A proline in a loop beside the strands of the target, a DUF4493 domain-containing protein from Bacteroidaceae, offered its nonpolar ring to the starting nanobody. All structures and outcomes here were computed and judged at the modelled interface, not measured.

Target: MKMKNYLKLLSSIVLLAFIGSCSSEDGKESVSGQGSIMVDLSTNLSYSRAVDESAYLNVKNYKVSLYKGEDPVYTDKLYEDLDVEQKVDFGVSYTLTAYYGEDVAAGYDKLYVKGSESFTVSQGDKKTVSIVCKPANARITLVYKGNDDNDAFEDYFQDCTVTVKTDYMDEAWTMNKSNEGQQLYLKTGDEGTDATLSFSLIDKNGEPVSVDNFTTSKVIDLKPCYSYTLTIKPNATDIAGGKVGLEITVDDGVTEEDVTVDIPGDYIPS

Starting nanobody: QVQLQESGGGLVQAGGSLRLSCAASGSIIDAIWMGWYRQAPGKQREFVAISIGDAAYYAGSVKGRFTISRDNAKNTVYLQMNSLEPEDTAVYYCNVETLIDNYWGQGTQVTVSA

The predicted pose of the binder on its target:
Amino acid sequence: MKMKNYLKLLSSIVLLAFIGSCSSEDGKESVSGQGSIMVDLSTNLSYSRAVDESAYLNVKNYKVSLYKGEDPVYTDKLYEDLDVEQKVDFGVSYTLTAYYGEDVAAGYDKLYVKGSESFTVSQGDKKTVSIVCKPANARITLVYKGNDDNDAFEDYFQDCTVTVKTDYMDEAWTMNKSNEGQQLYLKTGDEGTDATLSFSLIDKNGEPVSVDNFTTSKVIDLKPCYSYTLTIKPNATDIAGGKVGLEITVDDGVTEEDVTVDIPGDYIPS
Amino acid sequence: QVQLQESGGGLVQAGGSLRLSCAASGSIIDAIWMGWYRQAPGKQREFVAISIGDAAYYAGSVKGRFTISRDNAKNTVYLQMNSLEPEDTAVYYCNVETLIDNYWGQGTQVTVSA
């Protein structure tokens, strides 16, 4: 639906309506060697889990760029400031891009949403170009649990730290129980990226569990538009003997594919 | 690959303070943890403190008195020791753990007199 504020031109029968209003534009067509576009921006924030950031639903916050081939026609113009009709050359490839948020390697509350649409127009044509933006990064959230419903993670360990590193990051990002529930956003690129997760287990006395007896890292494939929950819980196989392992589950939030990483651990340091 | 050099040890009276430093010969930005252990004569080496990213963890006997910190730009980890007690007398060792290897310094003596 094109709004209108501007004059209308409109439904299928309105072919006669263009008589008065659109004549100047084009159809003259070969005269100008041009067509025009209107931009219809929308955003689809369907992660593998729901996103509820209301600012990202407001298309007025989005910035738009238009390229003729690789040459910018405009860059980083607010959607609300776009001309109602933008003249473009017919038969030439154009790319329209839009985004909101910061494209950072890693950060809390750094959702990044983008879209891109390539198009051409015919001479004298007036085309609405629809561009749909969606999350372009991934996020990780930690959850700590007890061995079962009757206890808590703190009954077994003081902490477990998770360090995340991707090729986009200069430094690893570290999270622990004090960050439980925080959402770490990570740049993935359009095709995704590998993330190395490293785990350090801290016993109830504050002492780190030796890495010689505990597998400390796992590589996962981070995809854009995905939300990952890492559930960290003890696996108590011999509590009386003081043996408690660690189980870590990576859940990507969709019922069609949980990415589960179990690290069976029945090791307890003396 | 990484060599660790501790400094800042010495003799101090009970109730006093000392600051230990550990300089690494290479980048420590990829370390899993960096920390301090200590060994008193005739005893096993025991945990004192570690730093993992921005998080820090302490042995119960030093919690509240010791503070670990690190400066990645200087490849250095520090241990600020306050309210020292004679039981803190030990050789203090710097430790850096990476995914590949575990590095130890040569140790620095801390002696706390009554």
């Amino acid at each position: 639906m094109k709004m209108k504020n501007y004059l209308k031109l409109l439904s299928s029968i309105v072919l006669l309506a263009f008589i008065g209003s659109c004549s100047s534009e084009d159809g003259k067509e070969s005269v100008s060697g041009q067509g025009s576009i209107m931009v219809d921006l929308s955003t689809n924030l369907s992660y593998s889990r729901a996103v509820d950031e209301s600012a990202y639903l407001n298309v007025k916050n989005y910035k738009v760029s238009l390229y003729k081939g690789e040459d910018p026609v405009y860059t980083d113009k607010l959607y609300e400031d776009l001309d109602v009709e933008q003249k473009v050359d017919f038969g030439v490839s154009y790319t329209l891009t839009a985004y909101y948020g910061e494209d950072v390697a890693a950060g809390y509350d750094k959702l990044y949403v983008k879209g891109s649409e390539s198009f051409t127009v015919s001479q004298g044509d007036k085309k609405t170009v629809s561009i749909v933006c969606k999350p372009a990064n991934a996020r990780i959230t930690l959850v700590y649990k007890g061995n079962d419903d009757n206890d808590a993670f703190e009954d077994y360990f003081q902490d477990c730290t998770v360090t995340v590193k991707t090729d986009y990051m200069d430094e690893a990002w570290t999270m622990n129980k004090s960050n439980e529930g925080q959402q770490l956003y990570l740049k993935t690129g359009d095709e995704g990226t590998d993330a190395t997760l490293s785990f350090s287990l801290i016993d109830k006395n504050g002492e780190p569990v030796s890495v010689d007896n505990f597998t400390t890292s796992k590589v996962i494939d981070l995809k854009p538009c995905y939300s990952y929950t890492l559930t960290i819980k003890p696996n108590a196989t011999d509590i009386a003997g003081g043996k408690v392992g660690l189980e870590i589950t990576v859940d990507d939030g969709v019922t069609e594919e949980d990415v589960t990483v179990d690290i069976p651990g029945d090791y307890i340091p003396s | 690959q990484v060599q660790l050099q501790e400094s800042g040890g010495g003799l101090v009276q009970a109730g006093g303070s000392l600051r230990l430093s550990c300089a690494a010969s290479g980048s420590i930005i990829d370390a899993i943890w960096m920390g301090w252990y200590r060994q008193a004569p005739g005893k096993q080496r025991e945990f004192v403190a570690i730093s993992i990213g921005d998080a820090a963890y302490y042995a119960g006997s030093v919690k509240g008195r010791f503070t670990i910190s690190r400066d990645n730009a200087k490849n250095t980890v520090y241990l600020q020791m306050n309210s020292l007690e004679p039981e803190d007398t030990a050789v203090y060792y710097c430790n850096v753990e990476t995914l590949i290897d575990n590095y130890w310094g040569q140790g620095t003596q801390v002696t706390v007199s009554a």

Numbering is sequential along each chain, without an antibody scheme. The proline, Pro208, lay against the binder's Trp33 in CDR1, Phe47 in the framework and Ile50 in CDR2. Mutations always refer to the binder, and the starting design was the initial running best.

## Variant 1

The first variant combined p.Ile32Val in CDR1 with p.Ala55Lys and p.Ala56Thr in CDR2. Ile32 had grazed target Ser200, Ala55 had grazed Asn176, and Ala56 had no lasting partner. With these mutations, predicted binding weakened. Val32 rested on target Thr163 and Lys55 on Asn176, while Thr56 stayed free. Binder Phe47 lost Gly206, but the contacts did not clearly explain the decline.

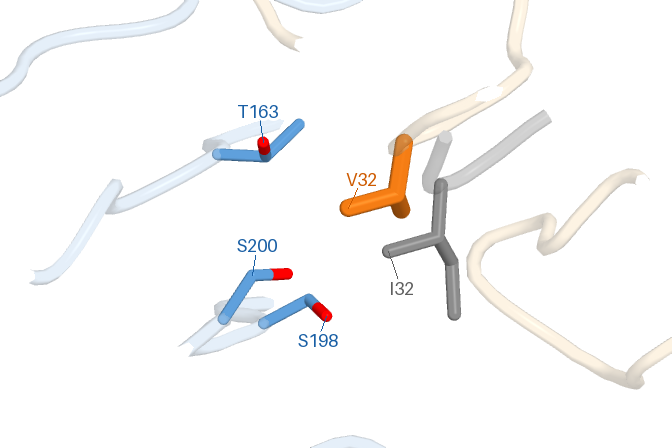
Close-up of p.Ile32Val near Thr163, Ser198 and Ser200, with the old side chain gray, the new one orange and target residues blue. Each close-up shows one of several predicted models, with close polar atoms joined by dashes; some don't hold up in repeat predictions, and the text doesn't count them.

## Variant 2

Next came p.Ile50Asn and p.Gly53Ser in CDR2, with p.Leu99Tyr in CDR3. Ile50 had covered target Pro208, Gly53 had brushed Thr174, and Leu99 had skimmed Ser198, Thr216 and Ser217. The outcome was a large predicted loss of binding. No reliable pose emerged, perhaps partly because a polar amide is a poor partner for a proline ring. The starting design stayed.

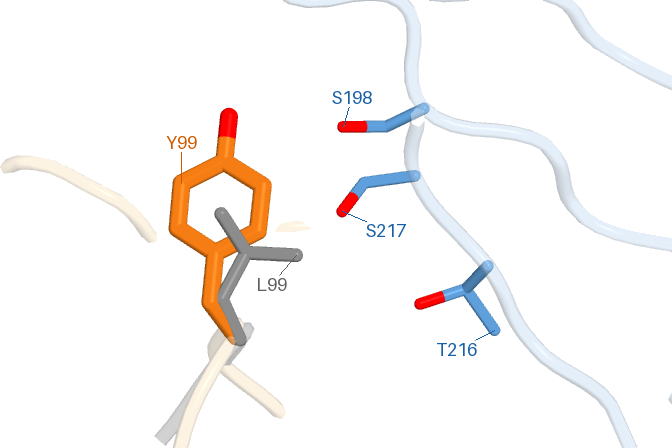
p.Leu99Tyr laid onto the earlier pose, near target Ser198, Thr216 and Ser217.

## Variant 3

This variant joined p.Trp33Gln, p.Ala55Lys and p.Glu97Arg, one in each CDR. Trp33 had leaned on target Pro208, while Ala55 and Glu97 had only just reached Asn176 and Val211, respectively. The predicted effect was an improvement, making this the running best.

The nanobody shifted. Gln33 hydrogen-bonded to target Ser200, and Lys55 formed a salt bridge with Asp159. Arg97 hydrogen-bonded to Ser200 and the Phe199 backbone while lying against Val211 and Thr216. Elsewhere, binder Asp30 paired with target Lys165 and Ile32 settled on Thr163, although Phe47 left Gly206 and Tyr57 left Asp159.

Long polar side chains probably suited these hydroxyl-rich strands. Lys55 had made no salt bridge in variant 1, so its role seemed to depend on the pose, and no single mutation could be credited.

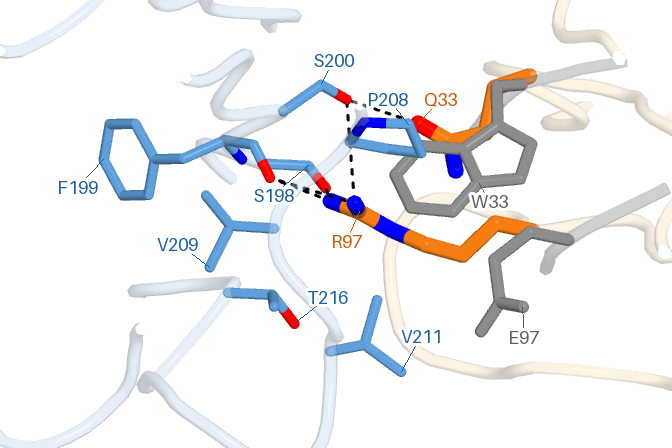
p.Glu97Arg and p.Trp33Gln among target Phe199, Ser200, Pro208, Val211 and Thr216.

## Variant 4

The mutations were p.Ile52Glu in CDR2, p.Arg97Gln and p.Leu99Thr. Ile52 had rested on target Thr161 and Ser200, and Arg97 had bonded to Phe199 and Ser200. Leu99 had covered Thr163, Lys165 and Thr196, its backbone hydrogen-bonding to Ser198. Once they were applied, modelled binding weakened sharply. The complex could not be placed with confidence, plausibly because shorter side chains and a new charge spoiled the fit across the strands.

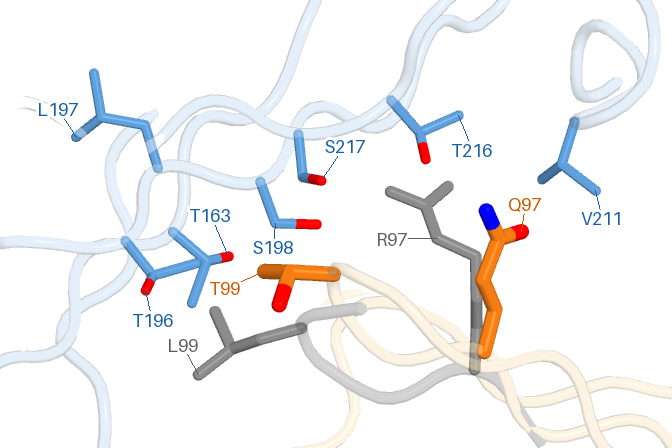
p.Arg97Gln and p.Leu99Thr laid onto the earlier pose, near target Thr163, Ser198, Val211 and Thr216.

## Variant 5

Here p.Tyr57Leu and p.Tyr58Thr in CDR2 accompanied p.Leu99Asn. Tyr57 had lain against target Ile202, Tyr58 had grazed Gly206, and Leu99 had spanned Thr163, Lys165 and Thr196. The result was a steep drop in predicted binding. No dependable pose remained, and lost nonpolar surface in both loops may have been responsible.

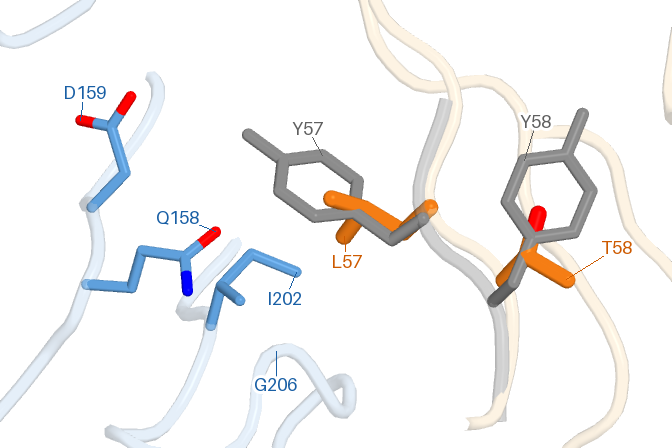
p.Tyr57Leu and p.Tyr58Thr laid onto the earlier pose, near target Asp159, Ile202 and Gly206.

## Variant 6

This set comprised p.Ile52Val, p.Arg97Gly and p.Leu99Ile, altering the partners of target Thr161, Phe199 and Lys165, respectively. Against the running best, computed binding was greatly reduced. In a shifted pose, Val52 kept Thr161 but lost Ser200. Ile99 still covered the leucine's patch, without the backbone bond to Ser198, and Gly97 made no lasting contact. Removing the arginine side chain was probably a major cost.

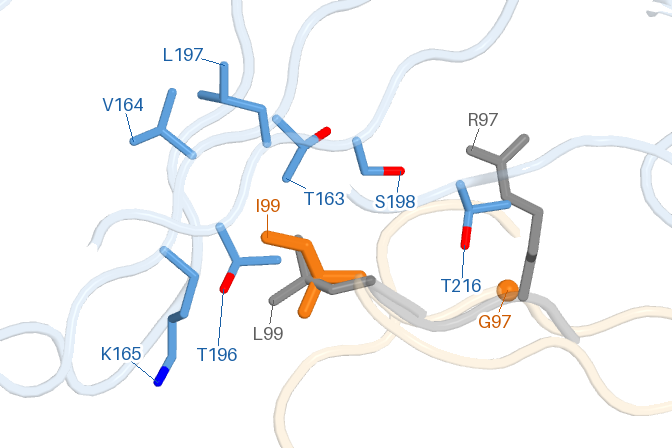
p.Leu99Ile and p.Arg97Gly near target Thr163, Lys165, Ser198 and Thr216.

## Variant 7

The same positions received p.Ile52Tyr, p.Arg97Ile and p.Leu99Phe. Ile52 and Arg97 had shared target Ser200, while Leu99 had bonded to Ser198. With these in place, binding was expected to weaken greatly. There was no trustworthy pose. An isoleucine side chain cannot donate arginine's hydrogen bonds, and the aromatic rings may have fitted poorly.

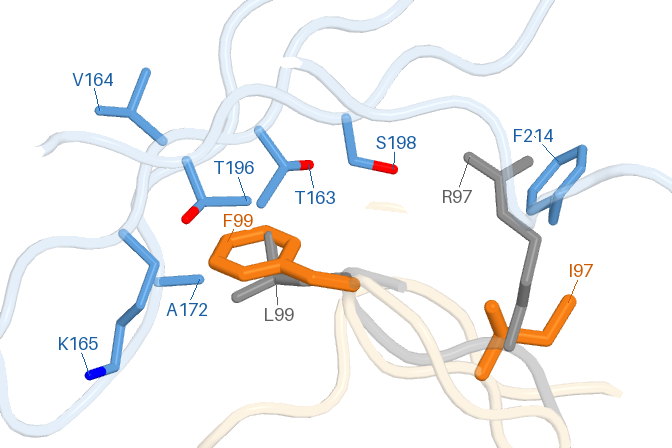
p.Leu99Phe and p.Arg97Ile near target Thr163, Lys165, Ser198 and Phe214.

## Variant 8

With p.Ile52Asp, p.Lys55Tyr and p.Arg97Leu, the variant replaced the residues meeting target Thr161, Asp159 and Phe199, respectively. The outcome was a heavy predicted loss. The pose became uncertain. Removing positive charges while adding a negative one probably sat badly with a site bearing Asp159 and Glu207.

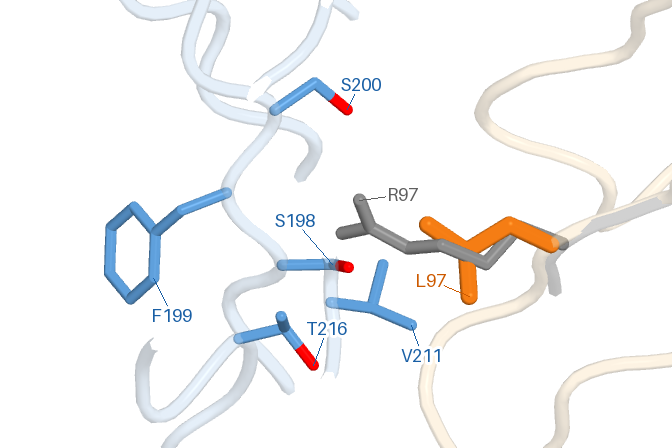
p.Arg97Leu laid onto the earlier pose, near target Phe199, Ser200, Val211 and Thr216.

## Variant 9

Here p.Ile32Val and p.Ile52Leu came with p.Arg97Glu, restoring the starting residue at 97. The isoleucines had rested on target Thr163 and Thr161, and the arginine had bonded to Phe199. The effect on modelled binding was a large reduction. No convincing pose was found. Glutamate cannot donate to a backbone carbonyl, a likely drawback, though the milder mutations could also have contributed.

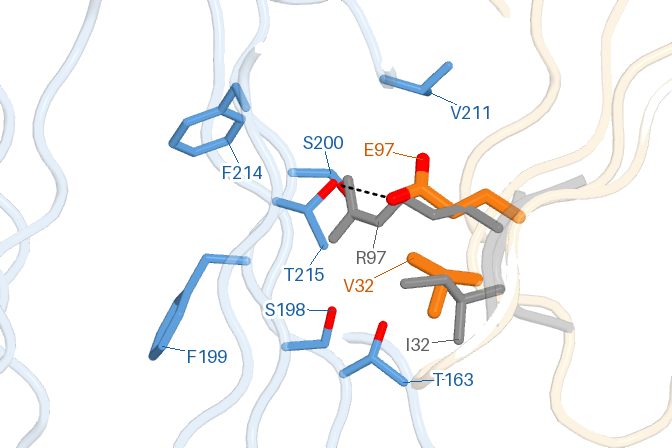
p.Arg97Glu and p.Ile32Val near target Thr163, Phe199, Ser200 and Val211.

## Variant 10

This variant carried p.Ile32Ser, p.Lys55Tyr and p.Arg97Asn, at positions that had engaged target Thr163, Asp159 and Phe199, respectively. When they were applied, predicted binding weakened considerably.

The binder moved. Tyr55 lay along target Thr174, Met175 and Asn176 and hydrogen-bonded to Asn179, while Tyr57 regained Asp159 and reached Thr161. However, Ser32 had no stable partner and Asn97 only brushed Val211 and Phe214. Binder Ile52 lost Ser200, and Leu99 lost Lys165 and Thr196. The new CDR2 contacts apparently could not offset the looser hold on the strands.

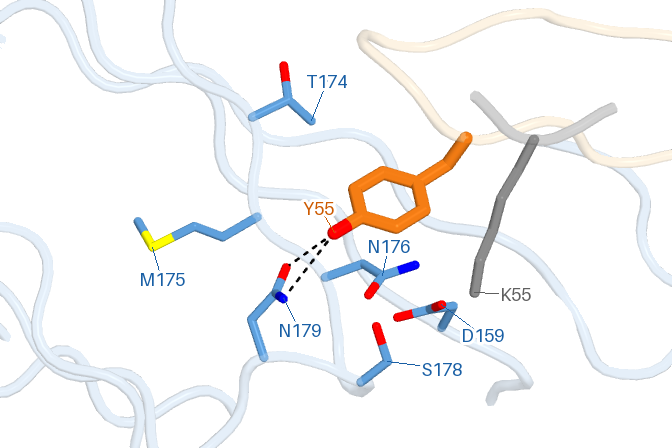
p.Lys55Tyr near target Asp159, Thr174, Met175, Asn176 and Asn179.

## Variant 11

The mutations were p.Ala31Ile in CDR1, with p.Thr98Asp and p.Ile100Val in CDR3. Ala31 had lacked a steady partner, Thr98 had grazed target Ser198, and Ile100 had skimmed Thr196 and Ser217. The outcome was a predicted gain in binding, and this became the running best. Neither Ile31 nor Asp98 held the target, and Val100 merely brushed Thr196. The contacts did not explain the gain, though an effect on loop shape was possible.

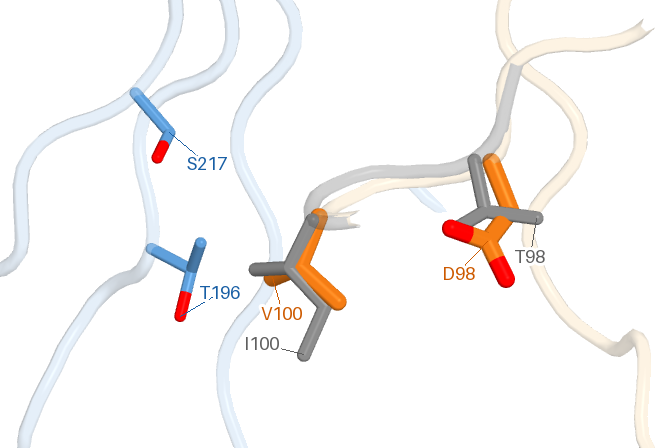
p.Ile100Val and p.Thr98Asp near target Thr196 and Ser217.

## Variant 12

Next were p.Ile32Phe, p.Tyr57Met and p.Leu99Phe. Ile32 had rested on target Thr163, Tyr57 on Ile202 and Gly206, and Leu99 on Lys165. Relative to the new running best, computed binding was much reduced. The pose was unresolved. The added rings may have crowded the strands, while methionine lacked tyrosine's flat face.

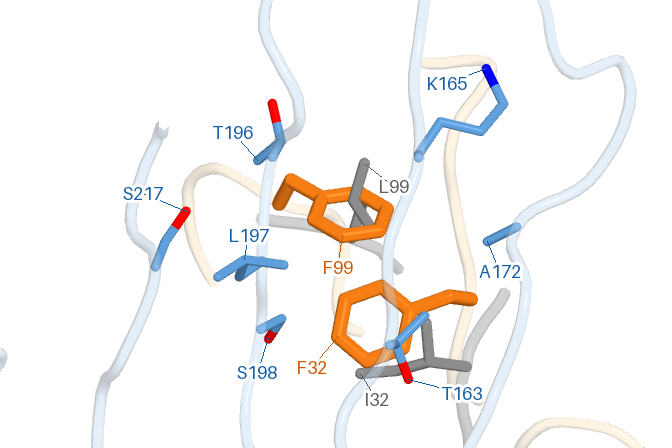
p.Leu99Phe and p.Ile32Phe near target Thr163, Lys165, Thr196 and Ser198.

## Variant 13

This one combined p.Asp54Phe in CDR2 with p.Tyr57Ser and p.Leu99Ile. Asp54 had grazed target Asn176, Tyr57 had covered Ile202, and Leu99 had bonded to Ser198. With these mutations, predicted binding fell sharply. No credible pose resulted. Serine probably left Ile202 uncovered, and isoleucine's branching may have disturbed the backbone bond, which was also missing in variant 6.

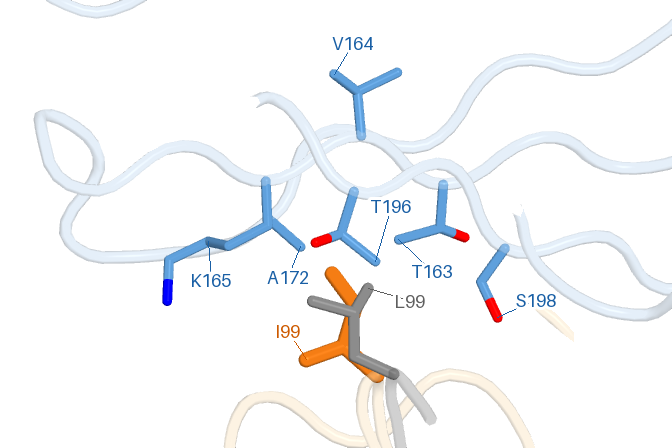
p.Leu99Ile laid onto the earlier pose, near target Thr163, Lys165, Thr196 and Ser198.

## Variant 14

The mutations p.Asp54Glu, p.Tyr57Phe and p.Asp98Glu were all conservative. Asp54 had brushed target Asn176, Tyr57 had lain on Ile202 and Gly206, and Asp98 had been free. The outcome was a large loss of predicted binding. Phe57 kept the tyrosine's partners, Glu54 had none, and Glu98 just reached Ser198. These small differences left the decline unexplained.

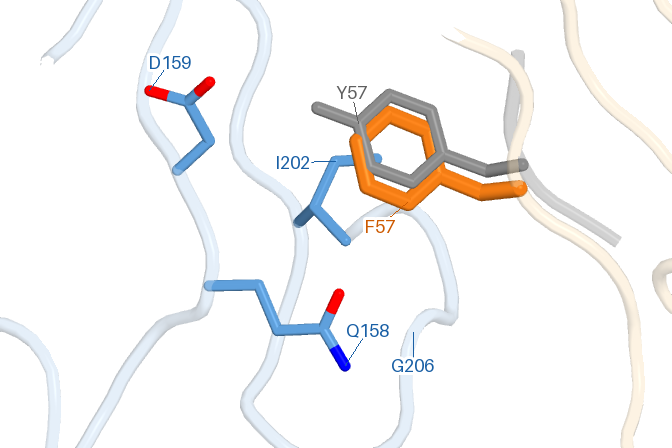
p.Tyr57Phe near target Gln158, Asp159, Ile202 and Gly206.

## Variant 15

Here p.Asp30Glu in CDR1 joined p.Ile50Asp and p.Tyr57His. Asp30 had formed the salt bridge with target Lys165, Ile50 had covered Pro208, and Tyr57 had met Ile202. The modelled effect on binding was a severe reduction. No pose could be trusted. As in variant 2, a polar replacement for the proline's partner was a plausible contributor.

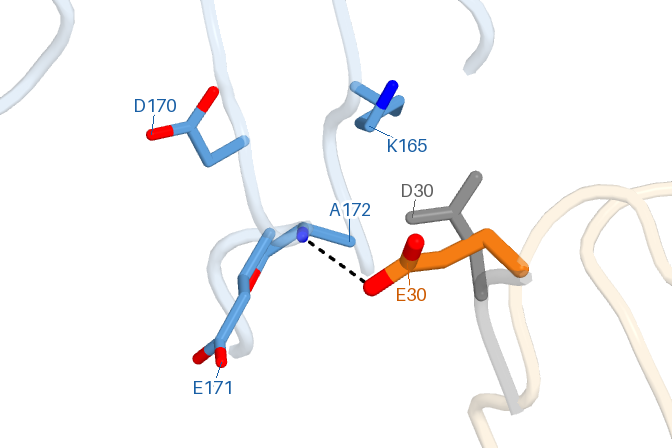
p.Asp30Glu near target Lys165, Asp170, Glu171 and Ala172.

## Variant 16

This variant brought p.Ile32Leu, p.Arg97Phe and p.Leu99Gln. Ile32 had touched target Thr163, Arg97 had bonded to the Phe199 backbone, and Leu99 had leaned on Lys165. Once they were applied, binding was expected to weaken greatly. The pose was doubtful, perhaps because 97 lost its hydrogen-bond donor while 99 became polar.

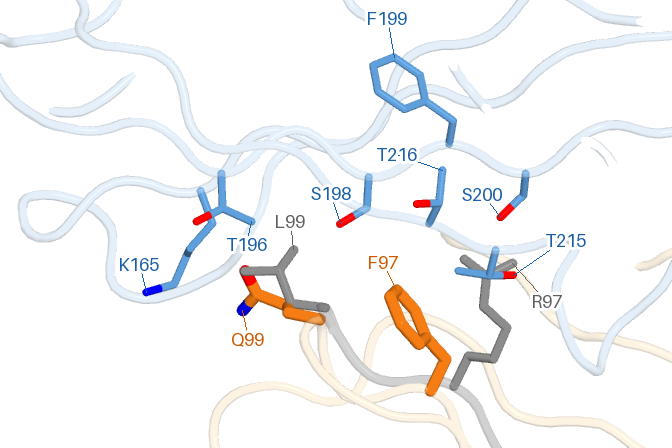
p.Leu99Gln and p.Arg97Phe near target Lys165, Ser198, Phe199 and Thr216.

## What the target wanted

The best design was variant 11, carrying p.Trp33Gln, p.Ala55Lys and p.Glu97Arg from variant 3 alongside p.Ala31Ile, p.Thr98Asp and p.Ile100Val. It was predicted to bind far better than the start, with a confidently modelled interface.

Final nanobody: QVQLQESGGGLVQAGGSLRLSCAASGSIIDIIQMGWYRQAPGKQREFVAISIGDKAYYAGSVKGRFTISRDNAKNTVYLQMNSLEPEDTAVYYCNVRDLVDNYWGQGTQVTVSA

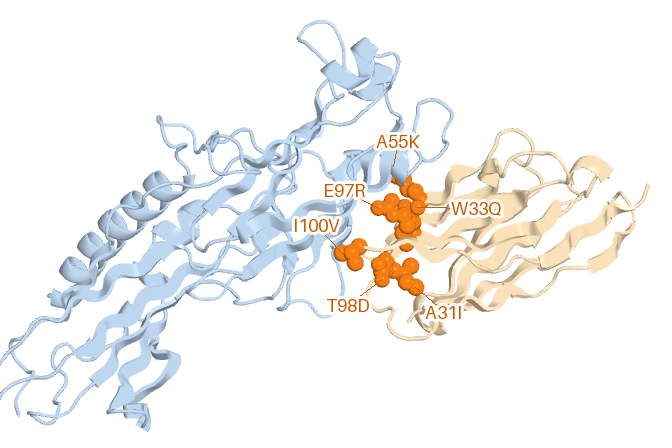
The final complex, with the target pale blue, the binder pale orange and side chains differing from the start as orange spheres.

The predictions favored long hydrogen-bond donors facing the strands: binder Arg97 reaching the target's Phe199 backbone and lying on Val211 and Thr216, and Gln33 meeting Ser200. They also favored complementary charges, with binder Asp30 opposite Lys165 and Lys55 opposite Asp159.

Around these, the preferred side chains were nonpolar or aromatic. Binder Ile32 covered Thr163, Ile52 spanned Thr161, Ser200 and Ile202, Phe47 and Ile50 met Pro208, and Tyr57 lay on Ile202 and Gly206. Leu99 rested on Lys165 while its backbone bonded to Ser198.

The predictions argued against polar residues at binder position 50, acids at 52, and replacing Arg97, Leu99 or Tyr57, even conservatively for the latter two. Because mutations always came in groups, these preferences remained inferences from combinations.